# Mutating a nanobody against a bS18 acetyltransferase

The target is [ribosomal protein bS18]-alanine N-acetyltransferase from a Cloacimonadota bacterium.

Target sequence: MLTFRGIRKGDIERIVELEALCFEDPWPAEAFEIPDYQFSYVALEGDLIIGYIINIVALDEASIASIGIHPDFQRRGYASKLLRHTLRMFKEVGICKVFLDVRPSNRAARNLYLKHGFRYLGVRKGYYQSPPEDALVMAKIEGNNEIL

Starting nanobody, numbered sequentially along the chain: QVQLVESGGGSVQAGGSLRLSCAASGKFDDIDAMGWFRQAPGKEREGVAALLLNTRITYYADSVKGRFTVSLDNAKNTVYLQMNSLKPEDTALYYCAAASAVSDDVLGPEDYKYWGQGTQVTVSA

Structure prediction before any mutation:
Amino acid sequence: MLTFRGIRKGDIERIVELEALCFEDPWPAEAFEIPDYQFSYVALEGDLIIGYIINIVALDEASIASIGIHPDFQRRGYASKLLRHTLRMFKEVGICKVFLDVRPSNRAARNLYLKHGFRYLGVRKGYYQSPPEDALVMAKIEGNNEIL
Amino acid sequence: QVQLVESGGGSVQAGGSLRLSCAASGKFDDIDAMGWFRQAPGKEREGVAALLLNTRITYYADSVKGRFTVSLDNAKNTVYLQMNSLKPEDTALYYCAAASAVSDDVLGPEDYKYWGQGTQVTVSA
Repeated sequence: MLTFRGIRKGDIERIVELEALCFEDPWPAEAFEIPDYQFSYVALEGDLIIGYIINIVALDEASIASIGIHPDFQRRGYASKLLRHTLRMFKEVGICKVFLDVRPSNRAARNLYLKHGFRYLGVRKGYYQSPPEDALVMAKIEGNNEIL
Repeated sequence: QVQLVESGGGSVQAGGSLRLSCAASGKFDDIDAMGWFRQAPGKEREGVAALLLNTRITYYADSVKGRFTVSLDNAKNTVYLQMNSLKPEDTALYYCAAASAVSDDVLGPEDYKYWGQGTQVTVSA
């Protein structure tokens, strides 16, 4: 059964490992030492951390900085469950604007975000470097809207 | 290990109020959620209210929303359940519980590893 909890400092080494398994251009380890893990989560199967989501929250806004699921646990809906958990937590505390950047070439992530009510807002030219690529900016904005 | 001790139970007339306390001790740093559960005679244990410790997000069963409030005194590692407008159907043994991680069903008892001994609440018509 998939469970979730807040990230603790002791999880960072494991999260770095997961990032390296998930991405060709992984964050360096020190990039995960953010000031506040309050709304960032690990996903667990039993006691094993198999996924993570890193969020940066300010006031009523959040940015999803990174999300990853261990390759052996992909294609089981786990990324969708982790994202849904995160968005529910955001809603409960009044975070009504959620932003992210995604590679246009990353169709799986784009489809995941669209499924969860994110819409395209714009483009950041030359945002990614390895390989070079623009970023699509996506947002989910809560309020009197119809989005989840 | 985490140890949980409930207090504040008792008997009250319908419409009355009670405040339950749950003092936690031990390796509290490993706990992400605390909750209140209840079990009436012949019934399954059910989730009443829960609180995520890092975000202070609260959850309530539909049957208690607007009447019960869960809160945390982080300095004392103590979770409270303020129970107002009590009804006879609230009569049960109330348990405090703690979990290191929870599923999307935060009020589900399955993820809670640590349990108190329970405190009786009896509401007279």

Nothing here is measured; all structures and outcomes are computed predictions.

## D29W and D104K

Predicted binding is greatly reduced, and the mutant cannot be placed reliably on the target. In the starting nanobody, Asp104 in CDR3 forms salt bridges with the target's Arg84 and Arg88 and a hydrogen bond with its His85. Lysine would bring positive charge to this basic helix, a plausible source of repulsion. Binder Asp29 in CDR1 only grazes target Arg8, but a bulky tryptophan there may also contribute. The starting design remains the current lead.

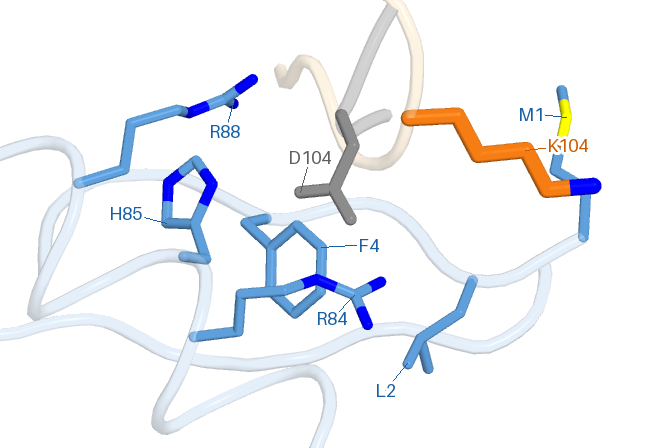
D104K laid onto the earlier pose near target Arg84, His85 and Arg88, with the old side chain gray, the new one orange and target residues blue. In every panel, a dashed line is a polar contact in that particular model; the discussion ignores those that don't recur across predictions.

## D30K, N54F, A101F and S103G

This mutant is expected to be a much weaker binder and is dropped. In the lead, the backbones of Asp30 and Asn54 hydrogen-bond to target Arg8 and Gln38, Ala101 rests against target Arg5, and Ser103 skims the target's N-terminus. Lysine may repel Arg8, the phenylalanines may crowd their neighbors, and glycine may loosen CDR3. No dependable model emerges to distinguish these possibilities.

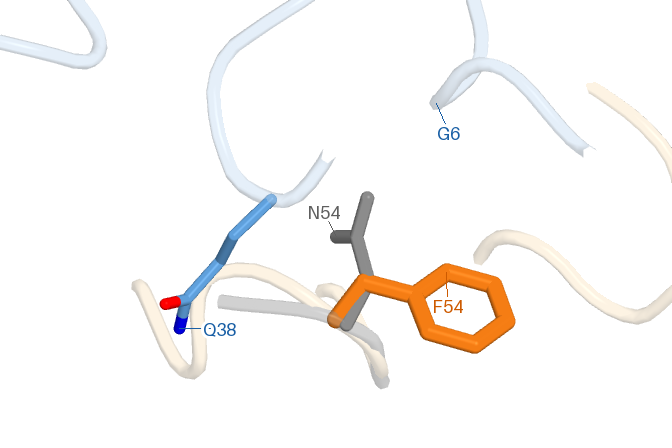
N54F overlaid on the earlier pose, with target Gly6 and Gln38.

## D32Y and L52I

Predicted binding is improved. Binder Asp32 in CDR1 lies against target Arg5 and hydrogen-bonds to the backbone of Gly6. Tyrosine contacts both and hydrogen-bonds to target His85 instead, so its longer reach probably helps it span strand and helix. In CDR2, Leu52 brushes target Met89, whereas Ile52 has no consistent partner. The contacts point to the tyrosine, though neither mutation is tested alone. Both enter the current lead.

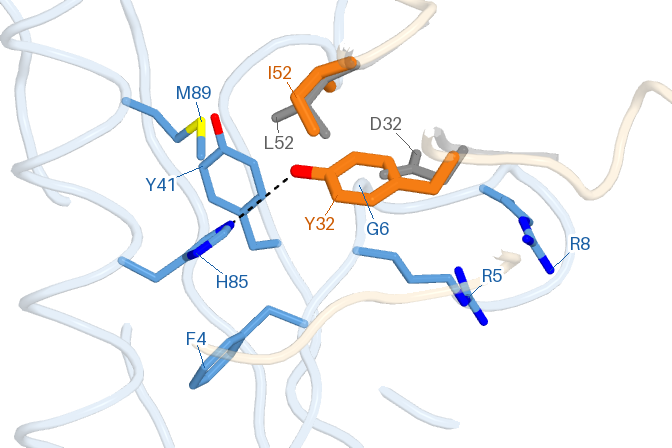
D32Y and L52I with target Arg5, Gly6, His85 and Met89.

## A101F, V102M, D104Y and K113E

These CDR3 mutations sharply reduce predicted binding and are discarded. The lead's Asp104 and Lys113 form salt bridges with target Arg84 and Asp47, and neither replacement has the charge to do so. Larger side chains might also disturb binder Ala101's fit against target Arg5 or Val102's backbone pairing with target Phe4. The mutant's own placement is uncertain.

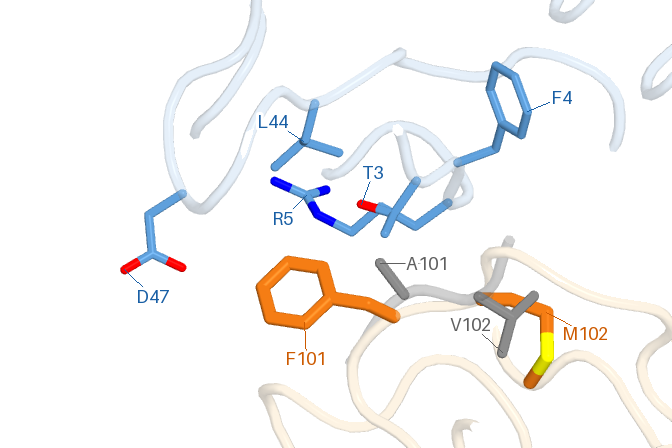
A101F and V102M near target Thr3, Phe4 and Arg5.

## S100L and D104I

A weaker binder is expected, so the lead stands. Binder position 100 only grazes target Arg5 and Arg8 with either side chain. Ile104 settles against target Arg84 and His85, and its backbone hydrogen-bonds to Arg88, but the salt bridge to Arg84 is gone. Isoleucine's packing may not repay that loss, although S100L could share responsibility.

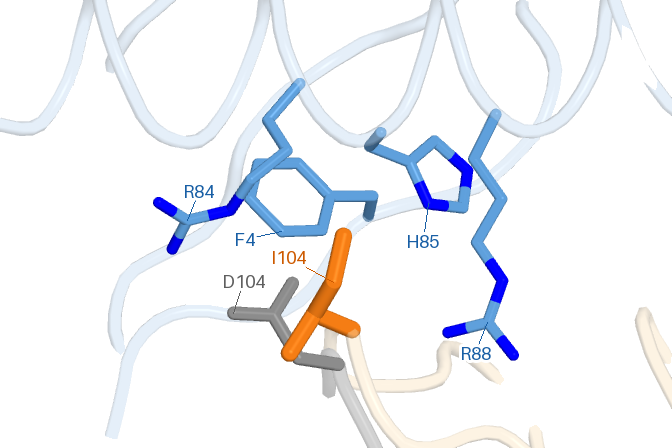
D104I beside target Arg84, His85 and Arg88.

## Y32Q

This single mutation greatly reduces predicted binding and leaves no convincing bound structure. Binder Tyr32 covers target Arg5 and Gly6 while hydrogen-bonding to His85. Glutamine can form hydrogen bonds too, but is shorter and lacks a ring, which suggests that polarity alone is insufficient here. The lead keeps its tyrosine.

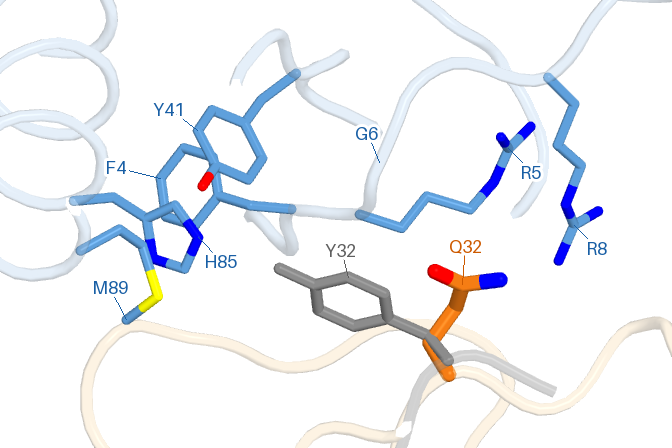
Y32Q with target Arg5, Gly6 and His85.

## I31V and Y59L

Predicted binding falls steeply, and both mutations are set aside. The lead's Ile31 has no consistent target contact, and its Tyr59 only brushes target Arg88 and Met89. Those contacts do not explain so large a loss, and the mutant gives no reliable complex to inspect.

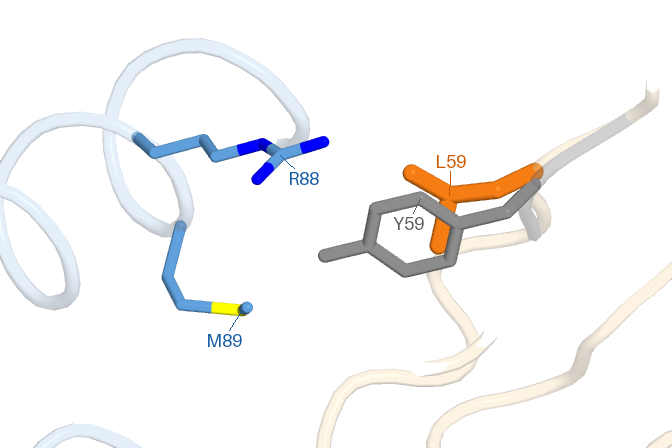
Y59L superimposed on the earlier pose beside target Arg88 and Met89.

## T55P and S100L

The mutant is expected to be a stronger binder and becomes the current lead. In CDR2, Pro55 keeps threonine's contacts with target Gln38 and Phe39 and adds Val93, a nonpolar neighbor that plausibly suits its ring. Binder Asn54 now hydrogen-bonds to Gln38 through its side chain instead of its backbone, while Tyr32 loses its packing against target Gly6. Leu100, like serine, stays at the fringe of target Arg5 and Arg8. Proline seems the likelier contributor, but its effect is not isolated.

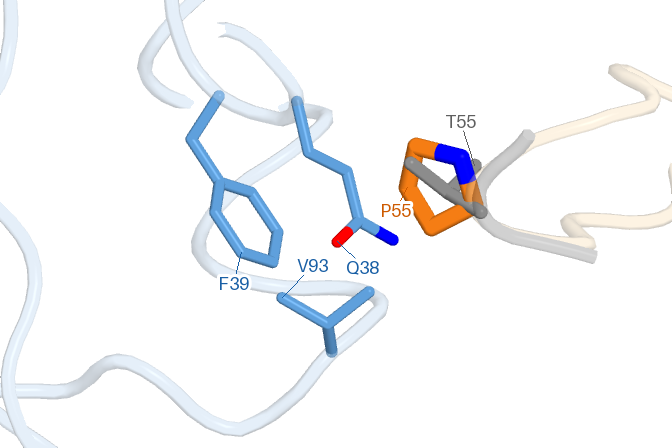
T55P with target Gln38, Phe39 and Val93.

## D30W, Y32S, D104I and D111S

Predicted binding is much reduced, with no trustworthy pose, and the lead is retained. Serine is probably too small to replace binder Tyr32, which now lies against target Phe4 and Arg5 and bonds to His85. Isoleucine cannot keep Asp104's salt bridge to target Arg84. The other mutations may matter too: the lead's Asp30 bonds to target Arg8 through its backbone, and its Asp111 skims target Met1 and Thr3.

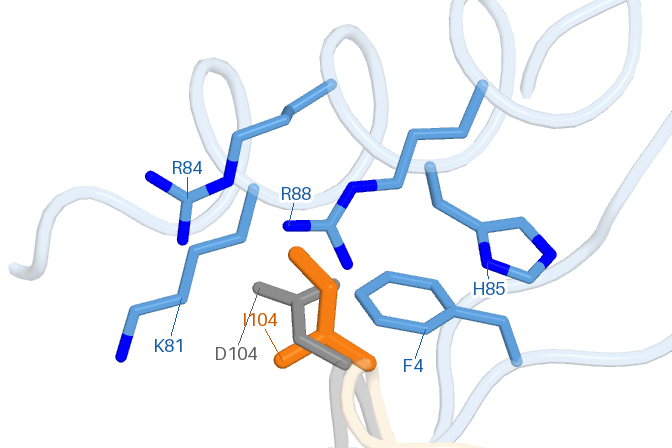
D104I near target Lys81, Arg84, His85 and Arg88.

## D104L

Predicted binding is essentially unchanged. Binder Leu104 gives up the salt bridge to target Arg84, keeps a backbone hydrogen bond to Arg88, and nestles among Phe4, Lys81, Arg84 and His85. Lysine and arginine have long hydrocarbon stems, so even a basic patch offers nonpolar surface. Packing there apparently offsets the lost charge pairing. With no gain, Asp104 stays.

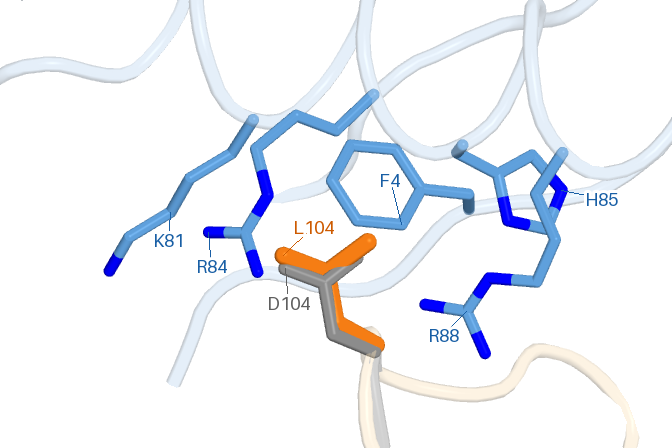
D104L among target Phe4, Lys81, Arg84 and His85.

## N54S, L100F, V102K and D104H

A far weaker binder is expected, its position is unresolved, and nothing is kept. The lead's Asn54 hydrogen-bonds to target Gln38 and its Asp104 pairs with target Arg84; serine and histidine may sustain neither link. Lysine in place of binder Val102, the backbone partner of target Phe4, adds positive charge near a basic surface. Phe100 adds bulk where leucine hardly meets the target.

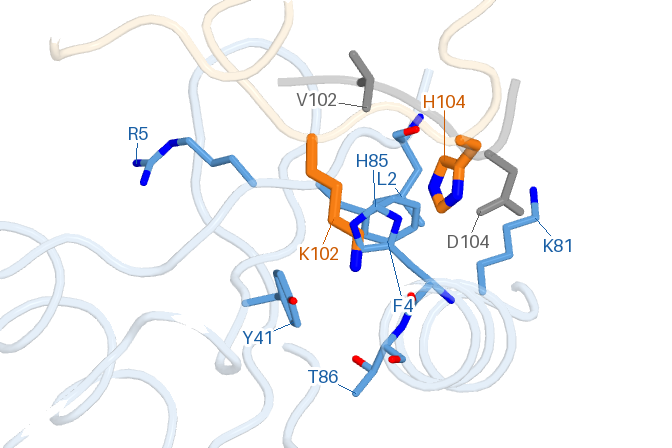
V102K and D104H laid onto the earlier pose near target Phe4, Lys81 and His85.

## N54R, Y59D, V102M and V106E

Predicted binding is reduced, so the lead holds. Binder Arg54 loses the hydrogen bond to target Gln38, and Asp59 loses tyrosine's light contact with target Arg88 and Met89. Met102 preserves the backbone pairing with target Phe4 and reaches His85, while Glu106 newly grazes target Arg88. Binder Asp30 also gains packing and a salt bridge with target Arg8, and Tyr32 regains target Gly6. The CDR2 changes may outweigh these gains; added contacts do not guarantee a better design.

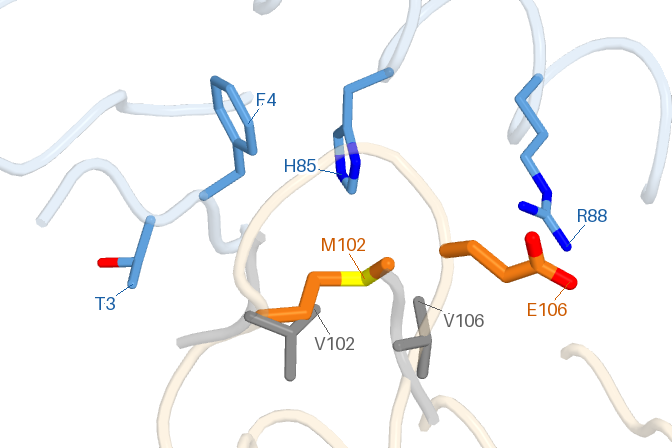
V102M and V106E with target Phe4, His85 and Arg88.

## D111N

Exchanging this CDR3 acid for its amide improves predicted binding, and Asn111 joins the current lead. Both side chains make only glancing contact with target Met1 and Thr3, so local contacts do not explain the gain. Binder Asp30 gains packing against target Arg8, which may reflect an indirect adjustment.

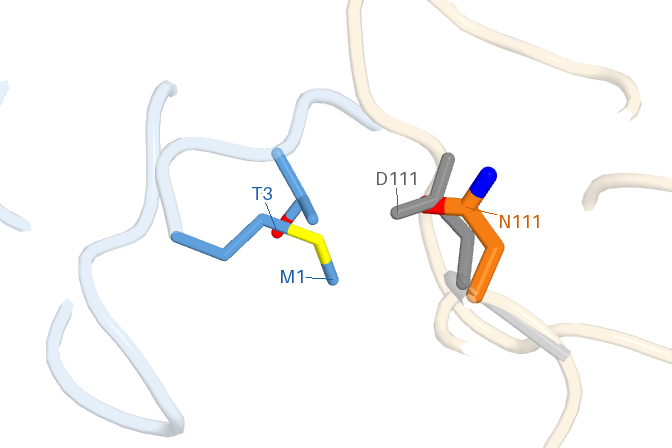
D111N beside target Met1 and Thr3.

## D30Q, L100R, A101E and N111A

This combination greatly reduces predicted binding and is dropped. Binder Arg100 puts positive charge near target Arg8, which leucine merely brushes. Glu101 touches target Thr3 as well as Arg5, but approaches the acidic Asp47. Both like-charge pairings are plausible penalties. Gln30 and Ala111 preserve their predecessors' contacts, while binder Tyr32, Tyr59 and Ser103 lose packing against target Phe4, Arg88 and Met1, respectively.

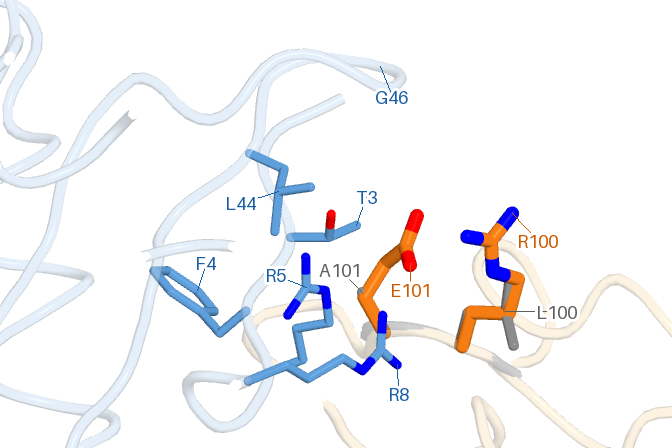
A101E and L100R near target Thr3, Arg5 and Arg8.

## D30E, P55M, I57T and L100E

A stronger binder is expected, and all four mutations are carried forward. The lead's Pro55 by now rests only against target Val93, whereas flexible, nonpolar methionine spans Gln38, Phe39, Met89 and Val93. Binder Thr57 retains isoleucine's contacts with target Met89 and Glu92 and adds Arg88.

Glu30 holds target Arg8 as aspartate does, and Glu100 remains peripheral, though its charge may suit target Arg5 and Arg8. Binder Tyr32 gains target Tyr41, Asp104 gains a salt bridge to target Lys81, and Asn54 loses its bond to target Gln38. Broader packing and better charge matching could both contribute.

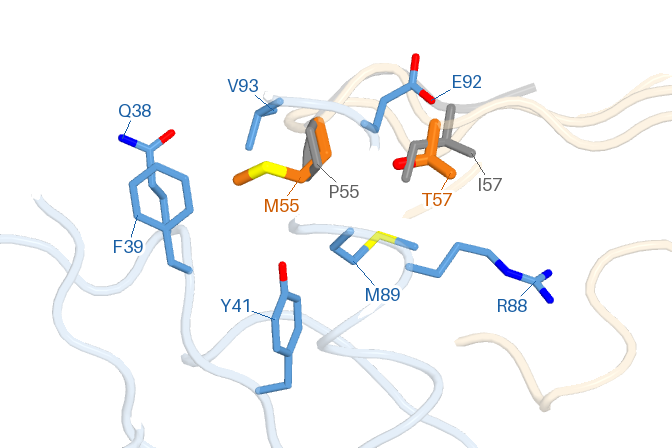
P55M and I57T with target Phe39, Arg88, Met89, Glu92 and Val93.

## Y32A and E110A

Predicted binding is sharply reduced, and neither mutation is kept. Binder Tyr32 sits among target Phe4, Arg5, Tyr41 and His85, hydrogen-bonding to the last; alanine only grazes Arg5. Other contacts rearrange, and Asp104 loses its salt bridge to target Lys81. Ala110 still touches target Met1 as glutamate does, so the missing ring is the likelier cause, consistent with Y32Q.

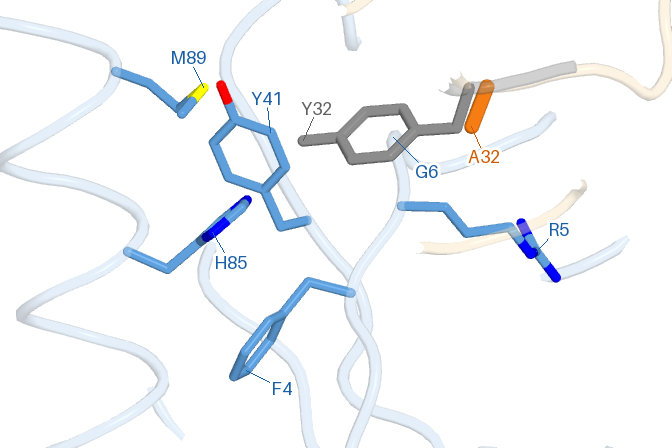
Y32A with target Phe4, Arg5, Tyr41 and His85.

## The final design and what this target wants

The best design carries D30E, D32Y, L52I, T55M, I57T, S100E and D111N. Its interface is confidently modelled, and its predicted binding is far better than the starting nanobody's.

Final sequence: QVQLVESGGGSVQAGGSLRLSCAASGKFDEIYAMGWFRQAPGKEREGVAALILNMRTTYYADSVKGRFTVSLDNAKNTVYLQMNSLKPEDTALYYCAAAEAVSDDVLGPENYKYWGQGTQVTVSA

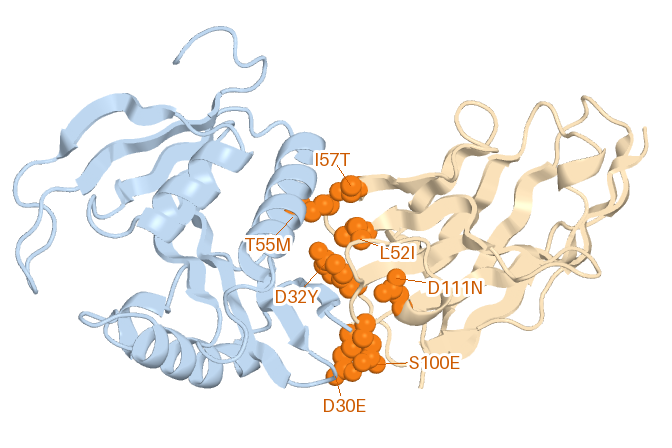
The final complex, with the target pale blue, the binder pale orange and side chains that differ from the start as orange spheres.

The predictions most clearly favor tyrosine at binder position 32, bridging the target's Phe4–Arg5 strand and His85. In CDR2 they favor methionine at 55, across target Phe39, Met89 and Val93, with Ile52, Thr57 and Tyr59 along the helix, although that evidence comes from combined mutations.

In CDR3, the favored designs keep a small Ala101 against target Arg5, Val102's backbone paired with target Phe4, and, in the best of them, neutral asparagine at 111. Position 104 suits either aspartate, pairing with target Lys81 and Arg84, or leucine, packing against them.

The predictions argue against removing the ring at 32 and, less directly, against positive charge at binder positions 30, 100, 102 and 104 or bulk at 101. Even lightly engaged positions such as 31 and 59 deserve caution.